The target was a NUDIX domain-containing protein from Providencia.

Target sequence: MINYVTGFMYSPDATQVVLIKKRQPEWQKGKFNGVGGKIHQGETPEEAMRREFLEETGVMTAVSDWRCFLILTNPDKYRIYMFSTYSEQFTQVKTVEKEEVSVHHTASLPKNKIANLAWLIPLSQDQKIILDTPLTIDCR

Starting minibinder sequence: MTERELMLMKETIKNIKEVFRKAREGKATKEELAQAKFSLKALKKLAKELKSKGFDVSELDFSDV

Backbone model:
């Protein structure tokens, strides 16, 4: 089983989101997704989210900035922790590695995106749904 | 759950159904089909979880997929 993080940094007014144009894996190539990657052994999901965001965007966040709103799991294959944060730092992101980092309006998301973003982004911003604990979804 | 969230989920389901229709005609790529299958599983399970928490998801139509 492989553990992953995916995160969405929003502007404080929730109208803009940091996305990354994926080069890997092949099924994501050329499509926008949240910033993320594999959780390393010994990391918490929040530590991995902070590390991945720094590596891809050059922006250092605090571990506590990231709120897990959804966990997607297939127990024999993967576990994906989905995070959101609201920060003025969205203005400071840049492309550090090969995958292009850019800021997009949440009301007009790019067409070449992972299809799930169309509902993941509004879900992550719904305060009534995410008030308690992250939703955990078994996708077996 | 807002009306906009529900509308976006309904649109996502519609797009998934279109990919499956294309696949039955041999016109969908392997990658398109894999993404549609994953999205459908995730969205079905999410709808079940939202229903158990008292949200109205009755307008999400997963038939014919």
């Amino acid at each position: 089983m492989i553990n992953y993080v995916t995160g969405f940094m929003y502007s404080p007014d929730a109208t803009q989101v940091v996305l990354i144009k994926k080069r890997q894996p092949e099924w994501q190539k050329g499509k926008f997704n949240g910033v993320g990657g594999k959780i390393h052994q010994g990391e918490t999901p929040e530590e991995a989210m902070r590390r991945e965001f720094l590596e891809e965007t050059g922006v250092m966040t605090a571990v506590s900035d990231w709120r897990c709103f959804l966990i997607l799991t297939n127990p024999d294959k993967y576990r994906i922790y989905m995070f959101s944060t609201y920060s003025e730092q969205f203005t400071q992101v840049k492309t550090v590695e090969k995958e292009e980092v850019s800021v997009h309006h949440t009301a007009s998301l790019p067409k070449n995106k992972i299809a799930n973003l169309a509902w993941l982004i509004p879900l992550s911003q719904d305060q009534k749904i995410i008030l308690d604990t992250p939703l955990t979804i078994d996708c077996r | 759950m807002t009306e906009r969230e529900l509308m976006l989920m309904k649109e996502t389901i519609k797009n998934i159904k279109e990919v499956f229709r294309k696949a039955r005609e041999g016109k969908a790529t392997k990658e398109e089909l894999a993404q549609a299958k994953f999205s459908l599983k995730a969205l079905k399970k999410l709808a079940k979880e939202l229903k158990s928490k008292g949200f109205d998801v009755s307008e999400l139509d997963f038939s014919d997929v």

All structures and binding outcomes here came from computation, and none from experiment.

## Round 1: Met1Asn

The binder replacement Met1Asn ranked lower than the starting design and was dropped. Met1, in the binder's N-terminal loop, had only grazed target Asp126 and Ile129. The variant could not be placed reliably on the target, and such faint original contacts did little to explain why.

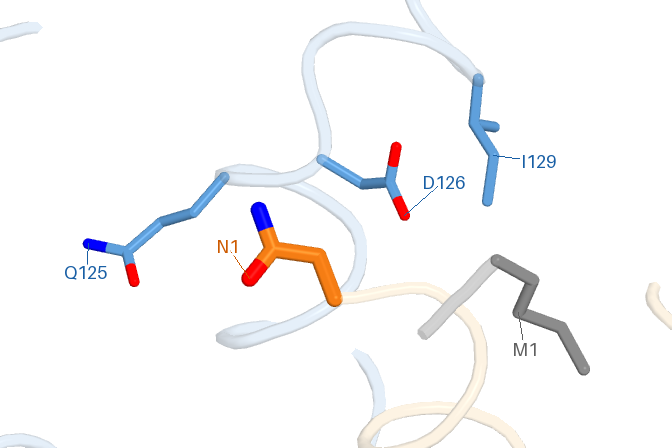
Met1Asn laid onto the earlier design's pose, with the old side chain in gray, the new one in orange and target Gln125, Asp126 and Ile129 in blue. Dashes in these pictures mark polar contacts in a single prediction; the text goes by what most predictions agree on, which may be fewer bonds.

## Round 2: Arg4Ile, Phe38Gln, Leu46Phe

Together, Arg4Ile, Phe38Gln and Leu46Phe made a far poorer predicted binder than the start, which was retained. Arg4, in the binder's first helix, had made only marginal contact. In its second helix, Phe38 had rested against target Leu72 and Tyr78, and Leu46 against target Trp119, Leu123 and Ile137.

No dependable pose emerged. Polar glutamine may have suited its hydrophobic surroundings poorly, or phenylalanine may have crowded position 46, but the effects could not be separated.

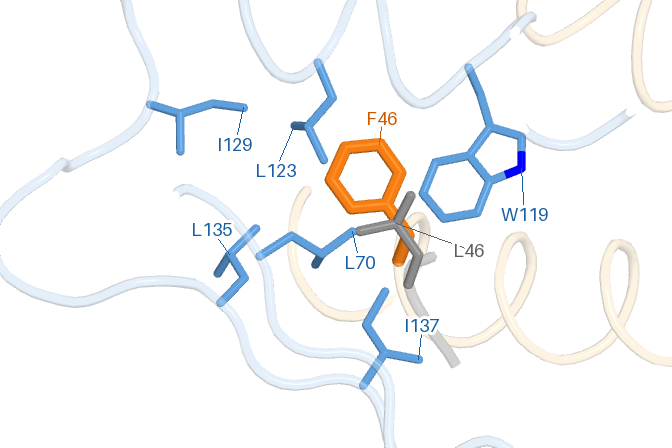
Leu46Phe with target Leu70, Trp119, Leu123, Ile129, Leu135 and Ile137.

## Round 3: Arg4Gln, Phe38Lys, Leu43Ser

The combination of Arg4Gln, Phe38Lys and Leu43Ser greatly underperformed the start in silico and was discarded. Binder Leu43 had leaned on target Trp119, so this set put a charged and a polar side chain in place of two hydrophobic contacts. That plausibly cost buried nonpolar surface, although the variant's position was uncertain and no single replacement could be blamed.

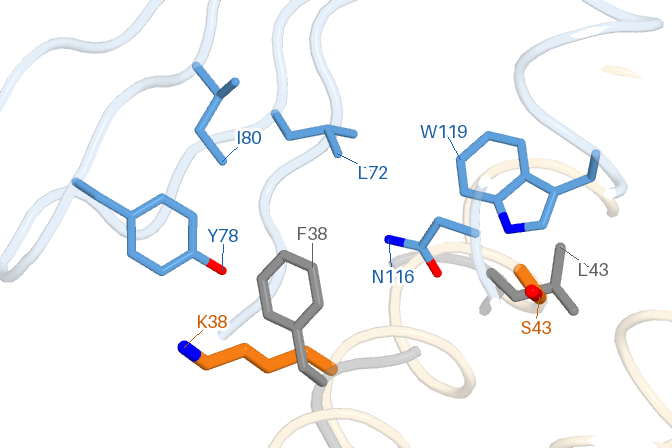
Phe38Lys and Leu43Ser with target Leu72, Tyr78, Ile80, Asn116 and Trp119.

## Round 4: Met1Ala

Met1Ala ranked far lower than the start, which remained the best design so far. As with asparagine, the model found no trustworthy arrangement of the complex. The two results suggested that the long, nonpolar methionine mattered more than its glancing contacts with target Asp126 and Ile129 implied.

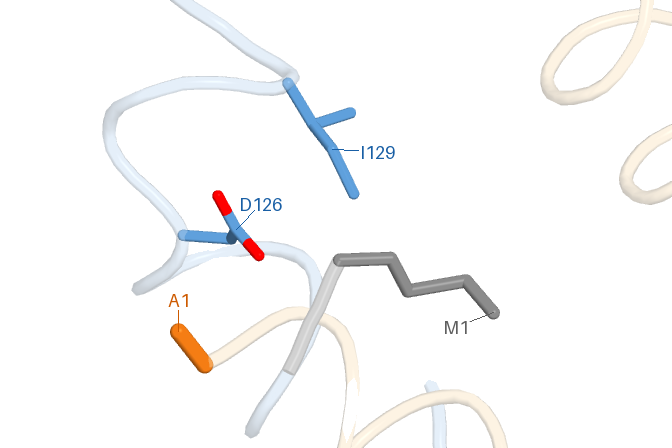
Met1Ala laid onto the earlier design's pose, with target Asp126 and Ile129.

## Round 5: Lys45Gly

Lys45Gly was predicted to boost binding greatly, and the variant became the best design so far. In the binder's second helix, Lys45 had lain against target Ile137, whereas glycine only brushed target Ile137 and Asp138.

The contacts did not explain the gain, and glycine usually weakens a helix. Removing a long, charged side chain may have let the helix settle more comfortably against this part of the target.

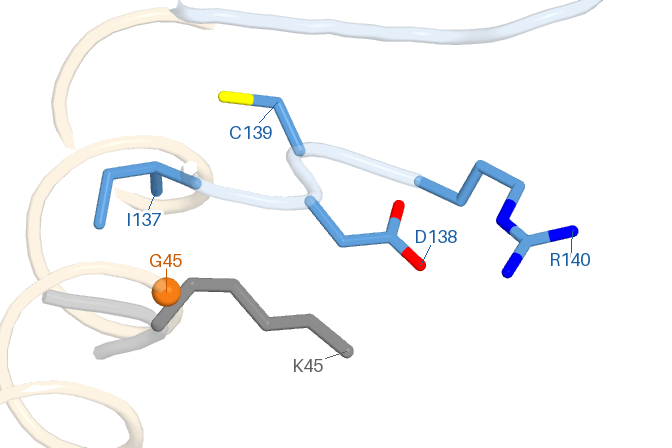
Lys45Gly with target Ile137, Asp138, Cys139 and Arg140.

## Round 6: Leu50Ala

Added to the Lys45Gly design, Leu50Ala was predicted to destabilize the complex severely and was not kept. Leu50, in the binder's second helix, had pressed against target Ile129, which alanine scarcely reached. Binder Glu49 also lost contact with target Leu135.

A new backbone hydrogen bond from binder Met1 to target Asp126 and a contact between binder Phe38 and target Leu72 did not compensate. In this design, leucine probably supplied needed hydrophobic cover for target Ile129.

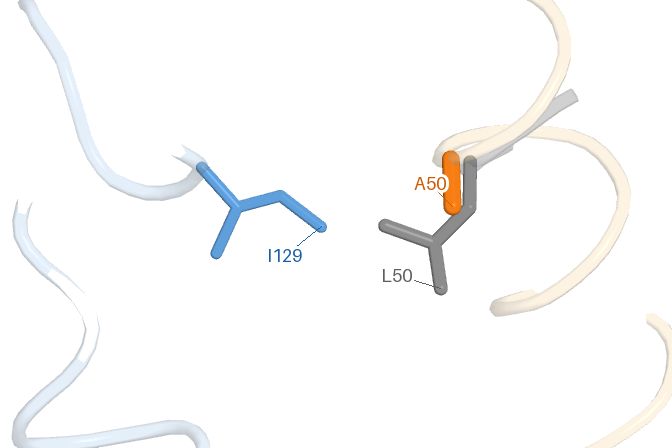
Leu50Ala with target Ile129.

## Round 7: Thr12Ile

Thr12Ile gave a poorer predicted binder than the Lys45Gly design and was set aside. In the binder's first helix, threonine had contacted target Trp119, and isoleucine reached both that ring and target Ala118. However, binder Met1 lost its contact with target Ile129, as did binder Glu49 with target Ile137. The larger side chain may have gained local packing at the price of shifting the binder elsewhere.

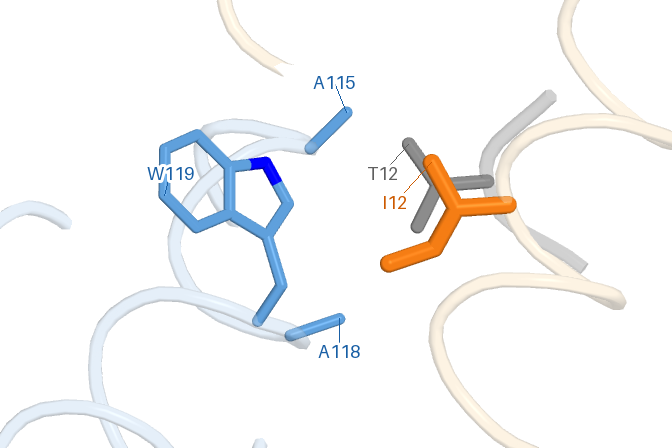
Thr12Ile with target Ala115, Ala118 and Trp119.

## Round 8: Phe38Arg

With Phe38Arg, the binder ranked lower than the best design so far, so phenylalanine stayed. Its ring had sat against target Tyr78 and Ile80, while arginine met target Trp27 instead. Binder Glu49 again parted from target Ile137. A flexible, charged side chain appeared ill suited to the largely nonpolar patch that the ring had covered.

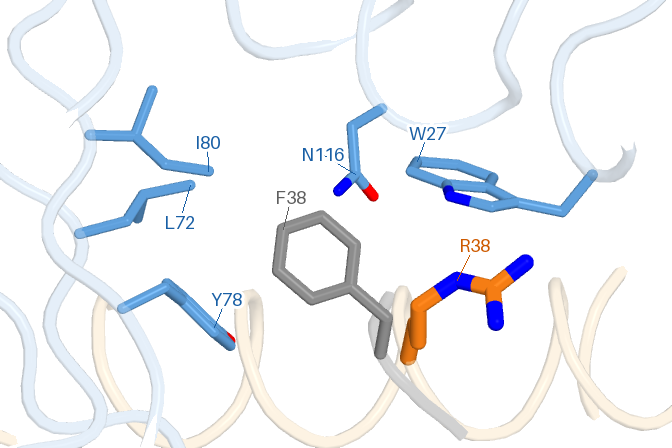
Phe38Arg with target Trp27, Leu72, Tyr78, Ile80 and Asn116.

## Round 9: Phe38Leu

Phe38Leu underperformed the Lys45Gly design in silico and was dropped. Like arginine, leucine exchanged target Tyr78 and Ile80 for target Trp27. Hydrophobicity alone therefore seemed insufficient at binder position 38, where the reach and flat face of an aromatic ring probably mattered.

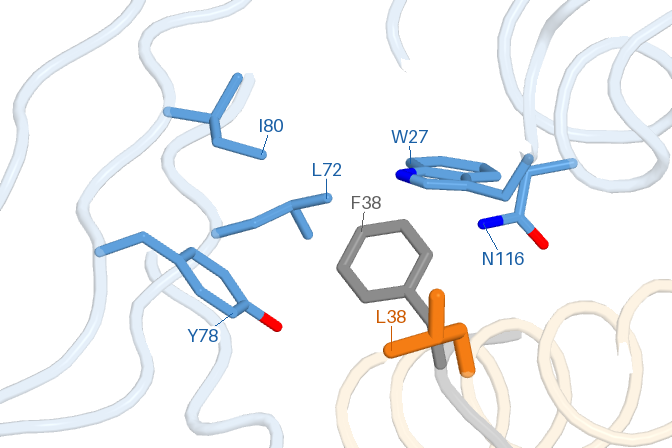
Phe38Leu with target Trp27, Leu72, Tyr78, Ile80 and Asn116.

## Round 10: Thr12Ile, Lys27Gly, Ser39Asp

Thr12Ile, Lys27Gly and Ser39Asp were jointly predicted to diminish binding sharply, leaving the Lys45Gly design in place. Binder Ile12 again met target Ala118 and Trp119, and binder loop position 27 made no lasting contact before or after. Ser39, in the binder's second helix, had formed a hydrogen bond with target Asn116, but aspartate only skimmed that residue and target Ala115.

Binder Phe55 gained contact with target Lys128, while binder Glu49 lost target Leu135 and Ile137. The missing hydrogen bond might explain why this set fared worse than Thr12Ile alone, though the loop glycine could also have contributed.

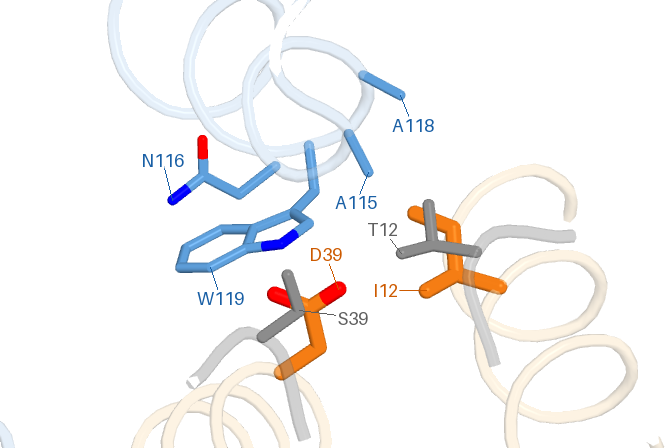
Thr12Ile and Ser39Asp with target Ala115, Asn116, Ala118 and Trp119.

## Round 11: Glu5Leu, Leu8Val, Glu49Tyr

A variant carrying Glu5Leu, Leu8Val and Glu49Tyr outperformed the Lys45Gly design in silico and became the best design so far. In the binder's first helix, Glu5 had held a negative charge close to target Asp126. Leucine removed that likely repulsion and nestled against target Trp119, Pro122 and Leu123. Binder Val8 contacted target Ala118 and Trp119, where leucine had only grazed target Ala118 and Pro122.

In the binder's second helix, Glu49 had lain against target Leu135 and Ile137. Tyrosine covered target Ile129 and Leu135 and hydrogen-bonded to the backbone of target Ile130, a natural role for a ring with a polar tip.

Binder Thr2 gained hydrogen bonds to target Asp126, and binder Arg4 bonded to the backbone of target Thr106. Binder Met1, Leu46 and Lys53 lost contact with target Ile129, Ile137 and Leu135, respectively. Charge relief and better packing were both plausible causes, but no replacement was tested alone.

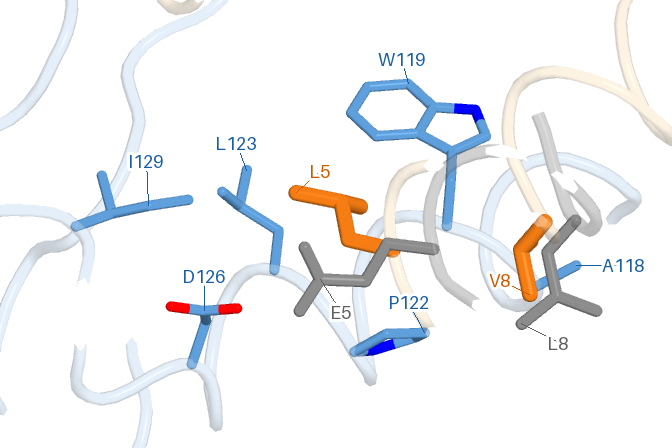
Glu5Leu and Leu8Val with target Ala118, Trp119, Pro122, Leu123, Asp126 and Ile129.

## Round 12: Thr2Asn, Gln35Tyr, Ala42Trp

The set of Thr2Asn, Gln35Tyr and Ala42Trp ranked far lower than the round 11 design and was discarded. Binder Asn2 kept the backbone hydrogen bond to target Asp126 but lost the one from the side chain. In the binder's second helix, Tyr35 kept glutamine's contact with target Trp27, added target Ile114 and Ala115, and bonded to the target backbone at Ala115 and Asn116.

Binder Ala42 had touched only target Trp119. Tryptophan also reached target Leu72, Ile80, Met82, Asn116 and Cys139, with a hydrogen bond to target Tyr78. Among other shifts, binder Arg4, Glu31 and Phe38 lost target Pro122, Trp27 and Leu72, respectively. The bulky residues may have displaced the binder despite their added contacts, although the cause was not isolated.

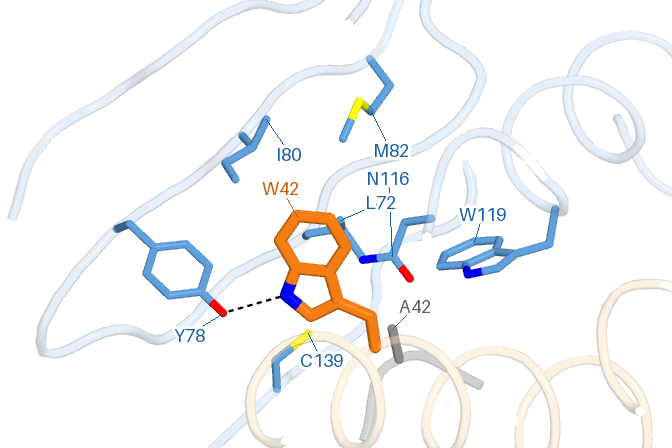
Ala42Trp with target Leu72, Tyr78, Ile80, Met82, Asn116, Trp119 and Cys139.

## Round 13: Leu50Ala

Leu50Ala, this time made in the round 11 design, was predicted to stabilize the complex and was carried forward. As before, alanine all but gave up leucine's contact with target Ile129. Binder Thr2 now settled against target Asp126 and Lys128, and binder Leu5 traded target Trp119 for Asp126. Binder Val8 lost target Ala118, and binder Arg4 lost its bond to target Thr106.

The reversal from round 6 showed that a replacement's effect depended on the surrounding sequence. With binder Tyr49 now covering target Ile129, leucine may have become dispensable, and its removal may have let the N-terminus sit closer to the target.

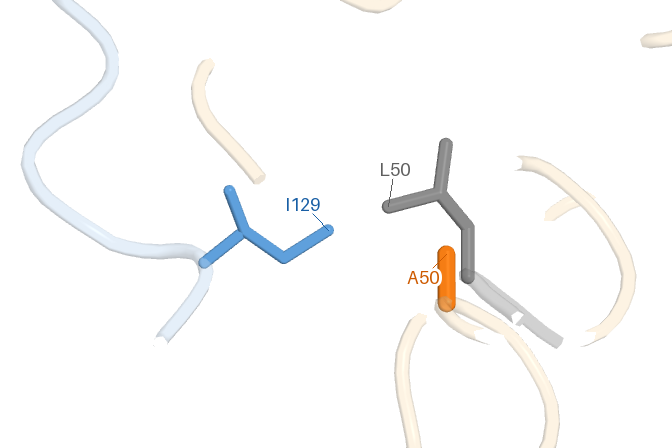
Leu50Ala with target Ile129.

## Round 14: Leu46Trp

Leu46Trp was predicted to diminish binding relative to the round 13 design, so leucine was retained. Both side chains contacted target Leu123. Binder Met9 and Thr12 gained target Trp119, but binder Thr2 lost its packing against target Asp126 and Lys128, and binder Arg4 lost target Pro122. The indole found no new partner, and its bulk may have tilted the first helix.

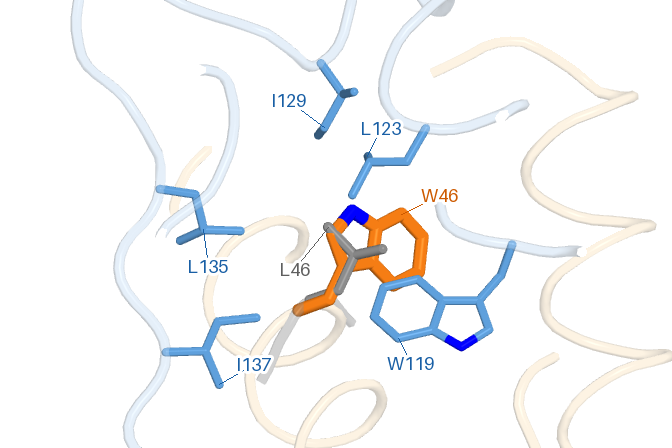
Leu46Trp with target Trp119, Leu123, Ile129, Leu135 and Ile137.

## Round 15: Met1Trp, Arg4Leu, Lys41Phe

Combining Met1Trp, Arg4Leu and Lys41Phe produced a much poorer predicted binder than the best design so far, and none was kept. Binder Trp1 engaged target Ile129 more fully than methionine had. However, binder Arg4 had contacted target Pro122 and hydrogen-bonded to target Gln125, while leucine found no regular partner. Phe41, in the binder's second helix, stayed against target Cys139 and Arg140 but lacked lysine's hydrogen bond to the latter's backbone.

Binder Val8 regained target Ala118, while binder Thr2 lost its packing against target Asp126 and Lys128. The lost hydrogen bonds offered a likely explanation, though each replacement's share was unknown.

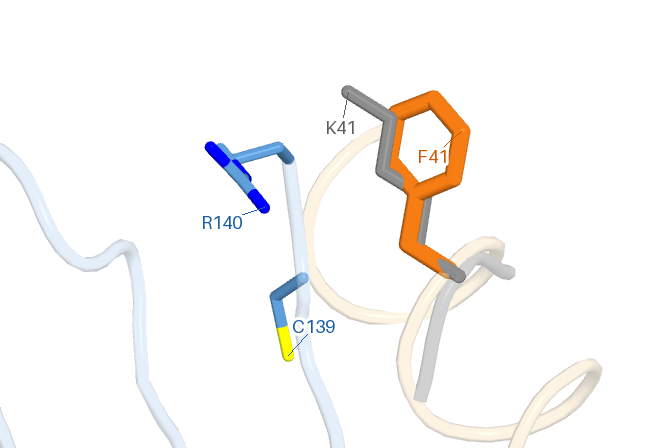
Lys41Phe with target Cys139 and Arg140.

## Round 16: Glu31Leu

Glu31Leu ranked about level with the round 13 design and was not adopted. From the binder's second helix, both glutamate and leucine rested on target Trp27, while binder Gln35 lost its contact with that ring. Any benefit from the more hydrophobic side chain may have been offset by this loss.

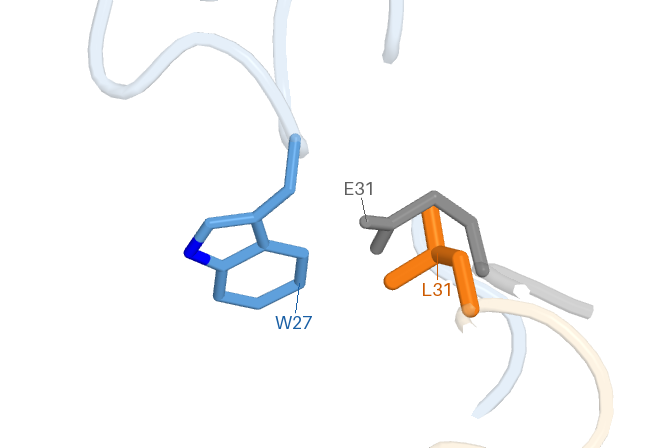
Glu31Leu with target Trp27.

## Final design

The round 13 design was the best overall. It carried Glu5Leu, Leu8Val, Lys45Gly, Glu49Tyr and Leu50Ala, ranked far higher than the start and had a confidently predicted interface.

Final sequence: MTERLLMVMKETIKNIKEVFRKAREGKATKEELAQAKFSLKALKGLAKYAKSKGFDVSELDFSDV

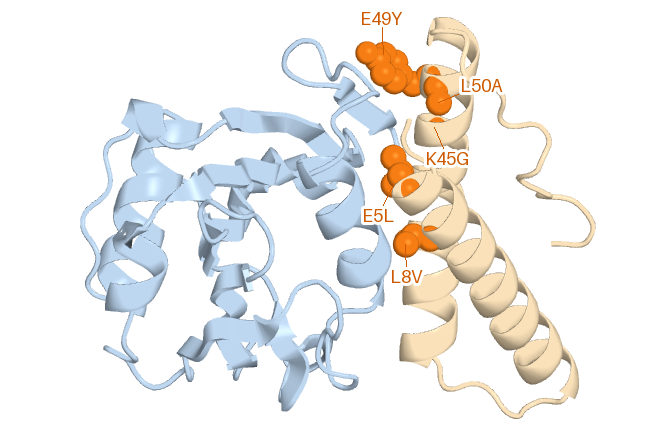
The whole final complex, with the target in pale blue, the binder in pale orange and the side chains that differ from the start as orange spheres.

## What the target wanted from a binder

The predictions favored modestly sized hydrophobic residues over target Trp119, Pro122 and Leu123, supplied by binder Leu5, Val8, Ala42, Leu43 and Leu46. Aromatic rings flanked this core: binder Phe38 against target Leu72 and Tyr78, and binder Tyr49 and Phe55 around target Ile129. Hydrogen bonds completed the interface, from binder Thr2, Arg4, Ser39, Lys41 and Tyr49 to target Asp126, Gln125, Asn116 and the backbones of Arg140 and Ile130, respectively.

On the binder, the rankings also favored methionine at position 1 and glycine at 45, while position 31 accepted glutamate or leucine. Alanine at 50 was preferred only once Leu5, Val8 and Tyr49 were present.

Single replacements argued against losing the ring at binder position 38 or enlarging positions 12 and 46. Combined replacements argued, less certainly, against a negative charge beside target Asp126, bulky rings at binder positions 35 and 42, and giving up the peripheral hydrogen bonds.